Client: What surface does this nanobody cover on its target, a fimbrial-type adhesion domain-containing protein?

The target sequence is MKIRHKKLLILTLLCWNVFSADSVTMGVTGNIVASPCIFNGGNSNLDVNLGDIQATNMATPGSSSDPVPFNLLFTNCPAGTRSVTASFIGTPDPLAGPDYYLNSGTATNVAVAMSEAGSGVLKGTGSSITHNIAADRTATLAMQASVKSVSGGATPGSVSAVVVMTLQYN

The starting nanobody is QVQLQESGGGLVQPGGSLRLSCAASGSTSGIYAMGWYRQVPGKERELVATILDSGKAKFADSARGRFTISRGNAKNTVYLQMNNLKPEDTAVYYCWSLRLGDDPEFTWGQGTQVTVSS

Predicted complex (target, then binder):
Amino acid sequence: MKIRHKKLLILTLLCWNVFSADSVTMGVTGNIVASPCIFNGGNSNLDVNLGDIQATNMATPGSSSDPVPFNLLFTNCPAGTRSVTASFIGTPDPLAGPDYYLNSGTATNVAVAMSEAGSGVLKGTGSSITHNIAADRTATLAMQASVKSVSGGATPGSVSAVVVMTLQYN
Amino acid sequence: QVQLQESGGGLVQPGGSLRLSCAASGSTSGIYAMGWYRQVPGKERELVATILDSGKAKFADSARGRFTISRGNAKNTVYLQMNNLKPEDTAVYYCWSLRLGDDPEFTWGQGTQVTVSS
């Protein structure tokens, strides 16, 4: 809102009327957004440790490590919030494809997979999950992570991938 | 926001070479990775190459051995050197960038056409 003029004193000289100040329209601006849940008990970082994986188990093309389950836990969701959408961003792996994340560690011929537990649906960069909030005002997105070697012949070394999750509450 | 500008596409005969460039501008602090994908009309996009800020690079199997990827001195420009080009390399090539940090952003460019034909 724009206030364009200073109303001044036109007023008192205007008769015996009680002087009133000029009226000014004031704008209050802000945004109403869906309130967030508490993610991961308030910790914005979630580390998933894949453990030690034997290179011999990753020798053949198409090999995968045993998946390690983890949860995306949302709690204390406000009553007006009905669902959460998690969207994932990370570095895609050109060899395994965009559903996989590039290993920033030293092991070669591997990529990192993140998927929904149960269904096994891969969640690469640009993917999302929407989950309804339960009556107890929580949501649990059951996930799993593993290592994939499309070409086989994985070499010993570290495995690391950063996946950023952005959240939208509806 | 990050803006990406590709250049260097064009028409080349089989066996020829092209060098694609992509310059990032805007909020480039925190760019962690850059790379290329390509798309043939009517087909799904194919990731071609990725390069991390560390210089670690990886390629799709179709590009390995023929393509190289590098970043410029300020790490906000990425180059794709394409050698021994084949007709199946004909596509629109898109640069992409991944910025991490407080406001993470994955950005795609507008693309540059590469045509390989005799």

Consultant: It covers mainly the target loops around G90 to L95 and L102 to G105, along with I89, V162 and V164. Numbering runs sequentially along each chain, without an antibody scheme. The structures are computed, so every effect on binding is a prediction rather than a measurement.

Client: What does L to D at position 100 do?

Consultant: Predicted affinity decreases sharply. The binder's L100, in CDR3, rests against target V162, whereas the mutant cannot be placed reliably on the target. A charged group probably suits that nonpolar spot poorly. The starting design remains the current lead.

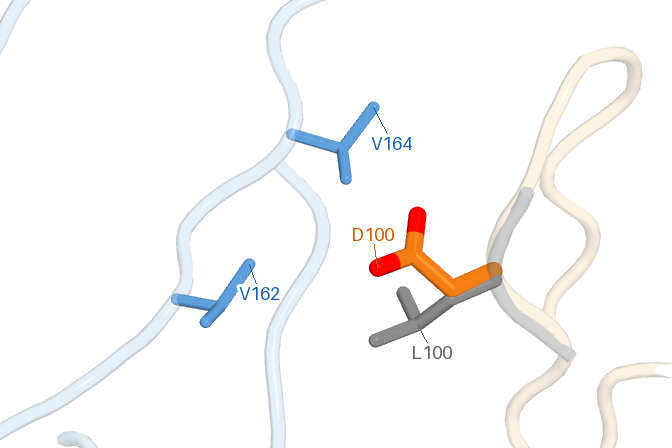
L to D at position 100, overlaid on the earlier pose near V162 and V164, with the old side chain gray, the new one orange and target residues blue. The close-ups each come from a single predicted structure, whose polar contacts are dashed; some don't hold up in repeat predictions, and the text doesn't count them.

Client: And T to P at position 50, in CDR2?

Consultant: That mutant ranks far better and becomes the current lead. Threonine contacts target P94 and L102; proline keeps both and adds T91. Elsewhere, binder Y32 gains target V162, while binder L47 loses target P98. The compact, nonpolar ring plausibly fits this patch more closely.

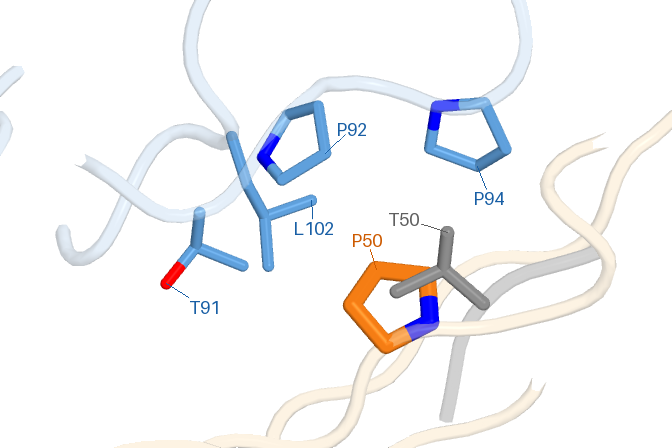
T to P at position 50, with target T91, P92, P94 and L102.

Client: How does D to S at position 103 fare?

Consultant: It is predicted to be deleterious and is dropped. In the current lead, this CDR3 aspartate forms a salt bridge with target K6, while serine makes no lasting contact. Losing the charge pair may matter, though K6 lies outside the main site, so that explanation is tentative.

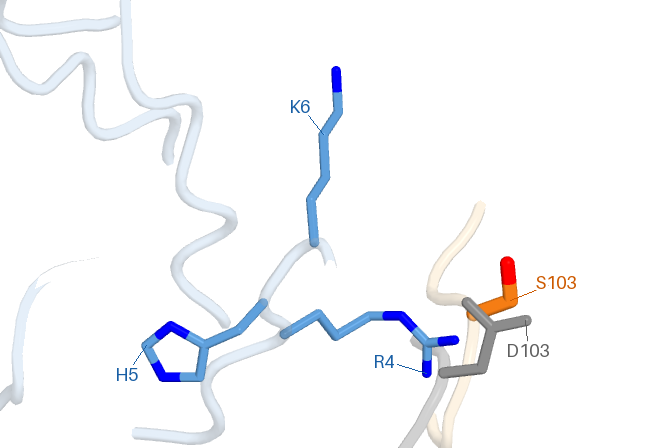
D to S at position 103, with target R4, H5 and K6.

Client: What about its neighbor, D to R at position 102?

Consultant: The mutant ranks worse, so the aspartate stays. Neither side chain touches the target consistently. The change reverses a charge in CDR3, but the contacts don't explain the result.

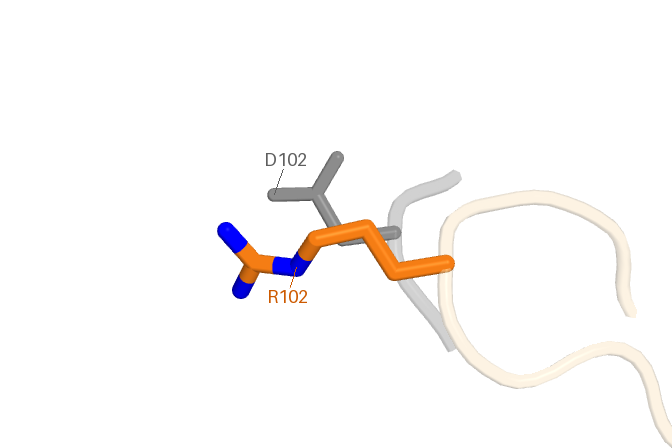
D to R at position 102, with no target residue near enough to show.

Client: In CDR1, what comes of A to S at position 33?

Consultant: Predicted affinity increases, making this the current lead. Alanine sits against target T91, and serine keeps that contact while adding a hydrogen bond to it. A small hydroxyl could suit this polar neighbor, although binder K56 loses its packing with target S104, and binder L100 with target V164.

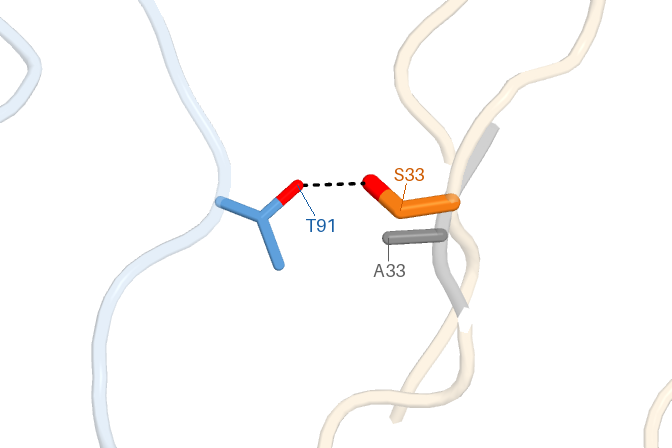
A to S at position 33, beside target T91.

Client: Suppose we make L to W at position 52.

Consultant: That ranks far worse and is set aside. The CDR2 leucine nestles against target T91, L102 and S104, but tryptophan leaves the binder's placement uncertain. Its broad double ring may be more than the space accommodates.

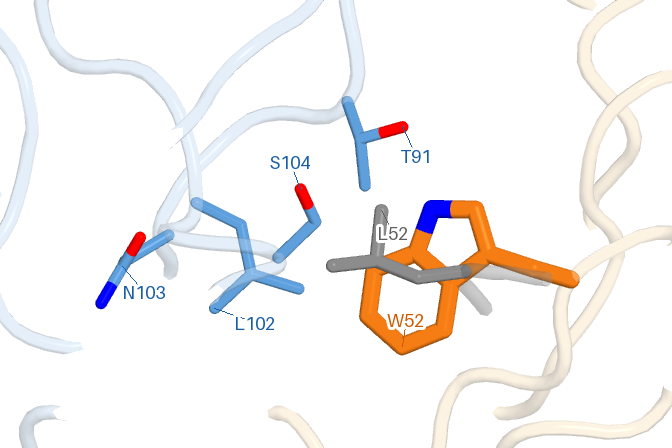
L to W at position 52, with target T91, L102, N103 and S104.

Client: How about L to F at position 98?

Consultant: It is predicted to be neutral, so leucine stays. In the current lead, this CDR3 residue meets target G90. Phenylalanine also reaches I89 and V164, and binder K56 regains target S104. The ring apparently fits, but extra contacts need not improve a design.

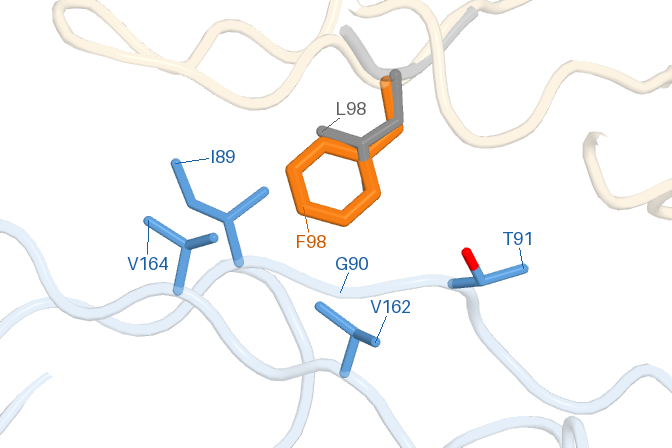
L to F at position 98, with target I89, G90, T91, V162 and V164.

Client: What happens with L to T at position 52?

Consultant: Predicted affinity decreases, and the current lead stands. Where leucine contacts target T91, L102 and S104, threonine only grazes L102. Being shorter and more polar, it probably leaves the space underfilled.

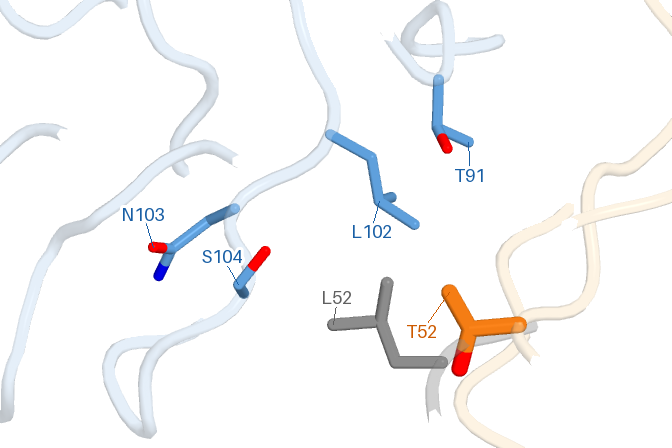
L to T at position 52, with target T91, L102, N103 and S104.

Client: And L to V at position 52?

Consultant: This mutant also ranks worse and is not kept. Valine merely brushes leucine's partners, target T91, L102 and S104, though binder K56 picks up S104. Since valine is nonpolar, short reach looks like the problem it shares with threonine.

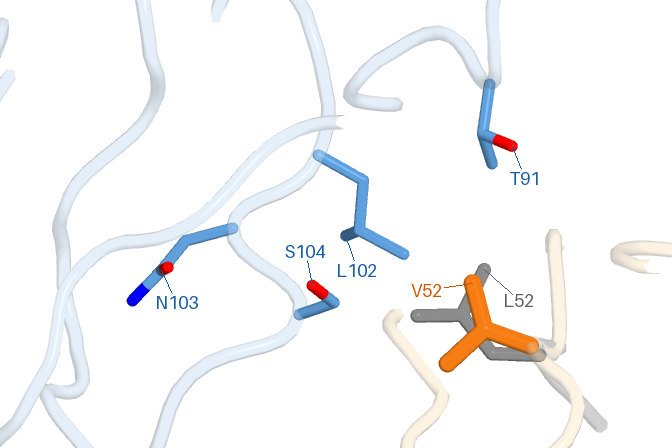
L to V at position 52, with target T91, L102, N103 and S104.

Client: What does D to G at position 103 give?

Consultant: Predicted affinity is essentially unchanged, and the aspartate stays. In the current lead it no longer has a stable target partner, and glycine has none either. This suggests the earlier K6 salt bridge is not a dependable feature. Serine and glycine are compared with different leads, so their outcomes don't establish a preference between them.

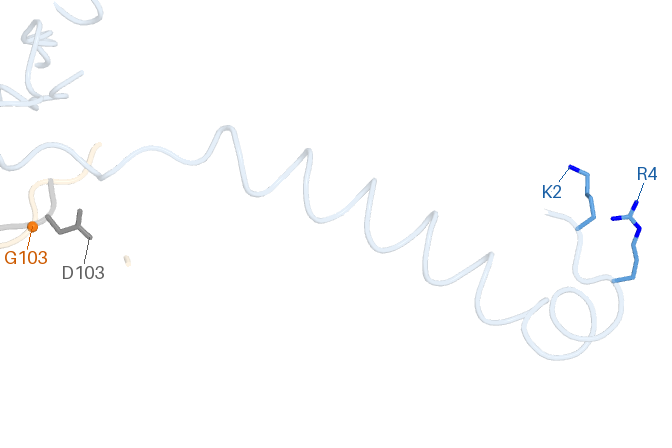
D to G at position 103, with target K2 and R4.

Client: What is the effect of F to E at position 106?

Consultant: It is predicted to be beneficial, and the mutant becomes the current lead. Both side chains at this CDR3 position lie against target I89, while binder W96 shifts its contact from target P92 to T91. Glutamate might touch I89 with its carbon chain and leave its charge in water, but the contacts don't clearly explain the gain.

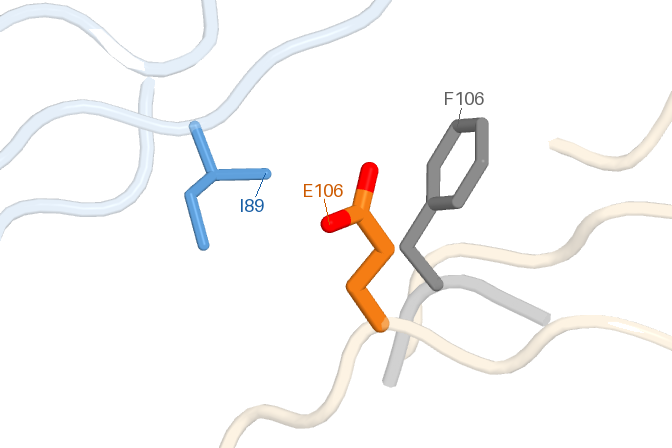
F to E at position 106, beside target I89.

Client: How does K to R at position 58 compare?

Consultant: It ranks about the same, so lysine is retained. This CDR2 lysine forms a salt bridge with target D93 and lies along D93, P94, L95 and L102. Arginine preserves the bridge and the P94 and L102 contacts, though neither it nor binder D61 now meets L95. Either long, positive side chain seems to serve.

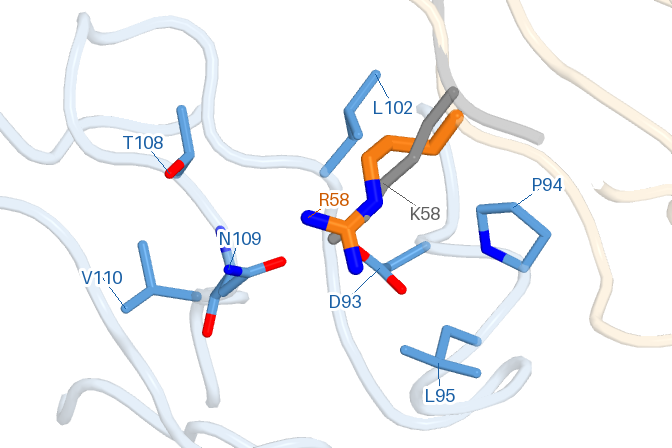
K to R at position 58, with target residues including D93, P94, L95 and L102.

Client: And P to L at position 50?

Consultant: The mutant ranks worse, so proline stays. Leucine keeps target P94 and gains P92 but gives up T91 and L102. Binder Y32 loses target V162, and binder W96 returns from target T91 to P92. Both leucine and the original threonine miss T91, suggesting that proline's shape matters beyond its nonpolar character.

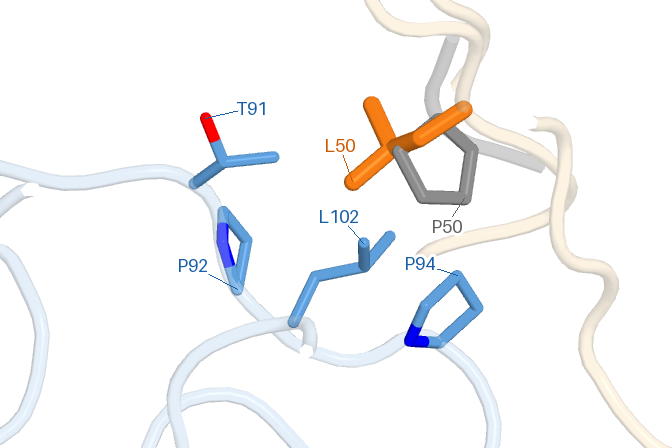
P to L at position 50, with target T91, P92, P94 and L102.

Client: What about P to A at position 104?

Consultant: That is predicted to be neutral and is not carried forward. Proline and alanine both touch target V164, so this part of CDR3 seems not to need the ring.

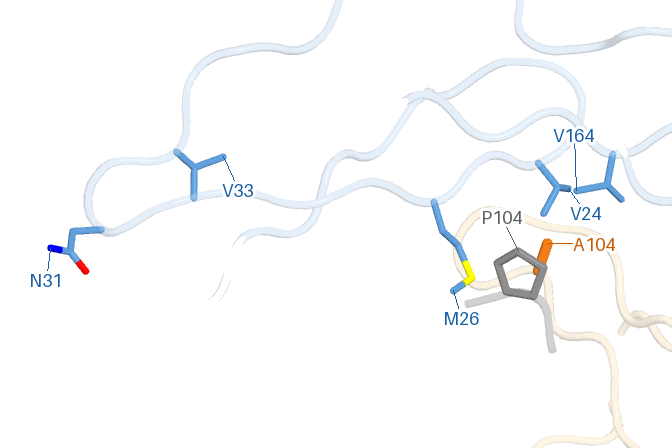
P to A at position 104, with target V24, M26, N31, V33 and V164.

Client: What if we go back, with S to A at position 33?

Consultant: The ranking holds about level, and serine stays. Alanine still contacts target T91 but loses the hydrogen bond. The lead now carries E106, so serine's earlier advantage may depend on context, and that bond appears dispensable here.

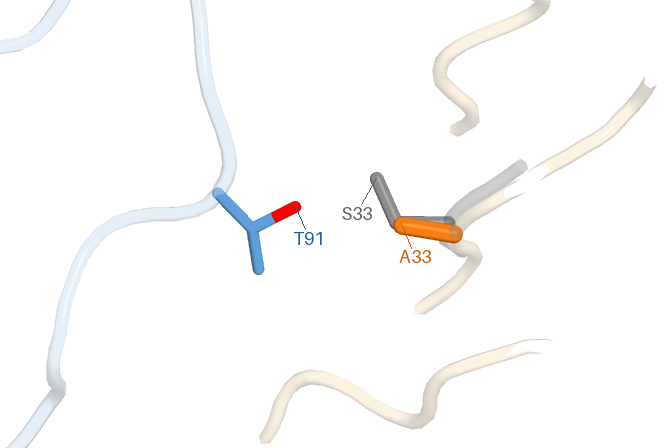
S to A at position 33, beside target T91.

Client: How does L to F at position 52 turn out?

Consultant: Predicted affinity stays about the same, so leucine remains. Phenylalanine keeps target T91, L102 and S104 and adds N103. Binder Y32 gains a hydrogen bond to target S104, while binder K56 loses its packing with target N103. The space seems to need leucine's reach and to accept a single ring, though not tryptophan.

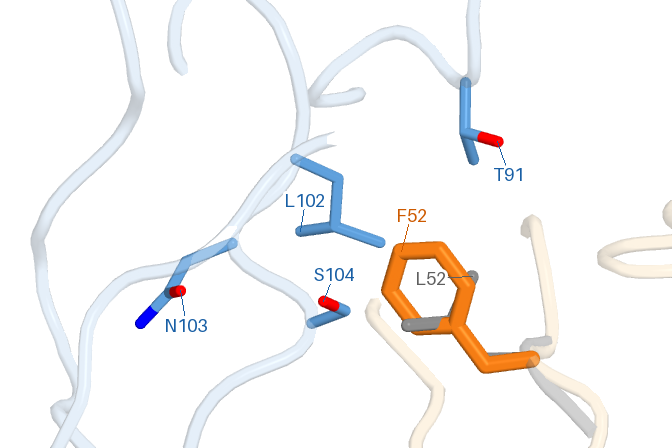
L to F at position 52, with the old binder overlaid on the new pose near target T91, L102, N103 and S104.

Client: Which design comes out best overall?

Consultant: The one combining T to P at position 50, A to S at position 33 and F to E at position 106. It ranks far better than the start, and its interface is predicted with confidence.

Its sequence is QVQLQESGGGLVQPGGSLRLSCAASGSTSGIYSMGWYRQVPGKERELVAPILDSGKAKFADSARGRFTISRGNAKNTVYLQMNNLKPEDTAVYYCWSLRLGDDPEETWGQGTQVTVSS

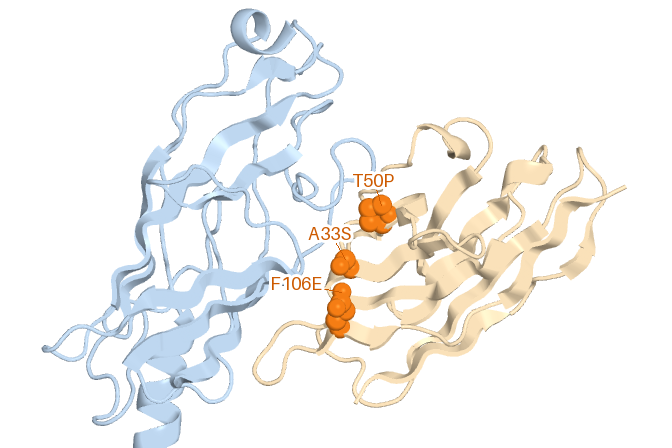
The final complex, with the target pale blue, the binder pale orange and side chains that differ from the start as orange spheres.

Client: So what does this target want from a binder?

Consultant: The predictions favor a close fit around target T91, P94 and L102, with proline at binder position 50 and leucine or phenylalanine at 52. Position 33 works with serine or alanine, and 58 with lysine or arginine facing target D93. Binder K56 supplies hydrogen bonds to the backbone of target N103 and G105, though no mutant tests their worth.

In CDR3, the predictions favor leucine at 100 against target V162, leucine or phenylalanine at 98, and glutamate over phenylalanine at 106, while 104 accepts proline or alanine. They argue against aspartate at 100, leucine or threonine at 50, and tryptophan, threonine or valine at 52. Arginine at 102 and serine at 103 are also disfavored, for less certain reasons.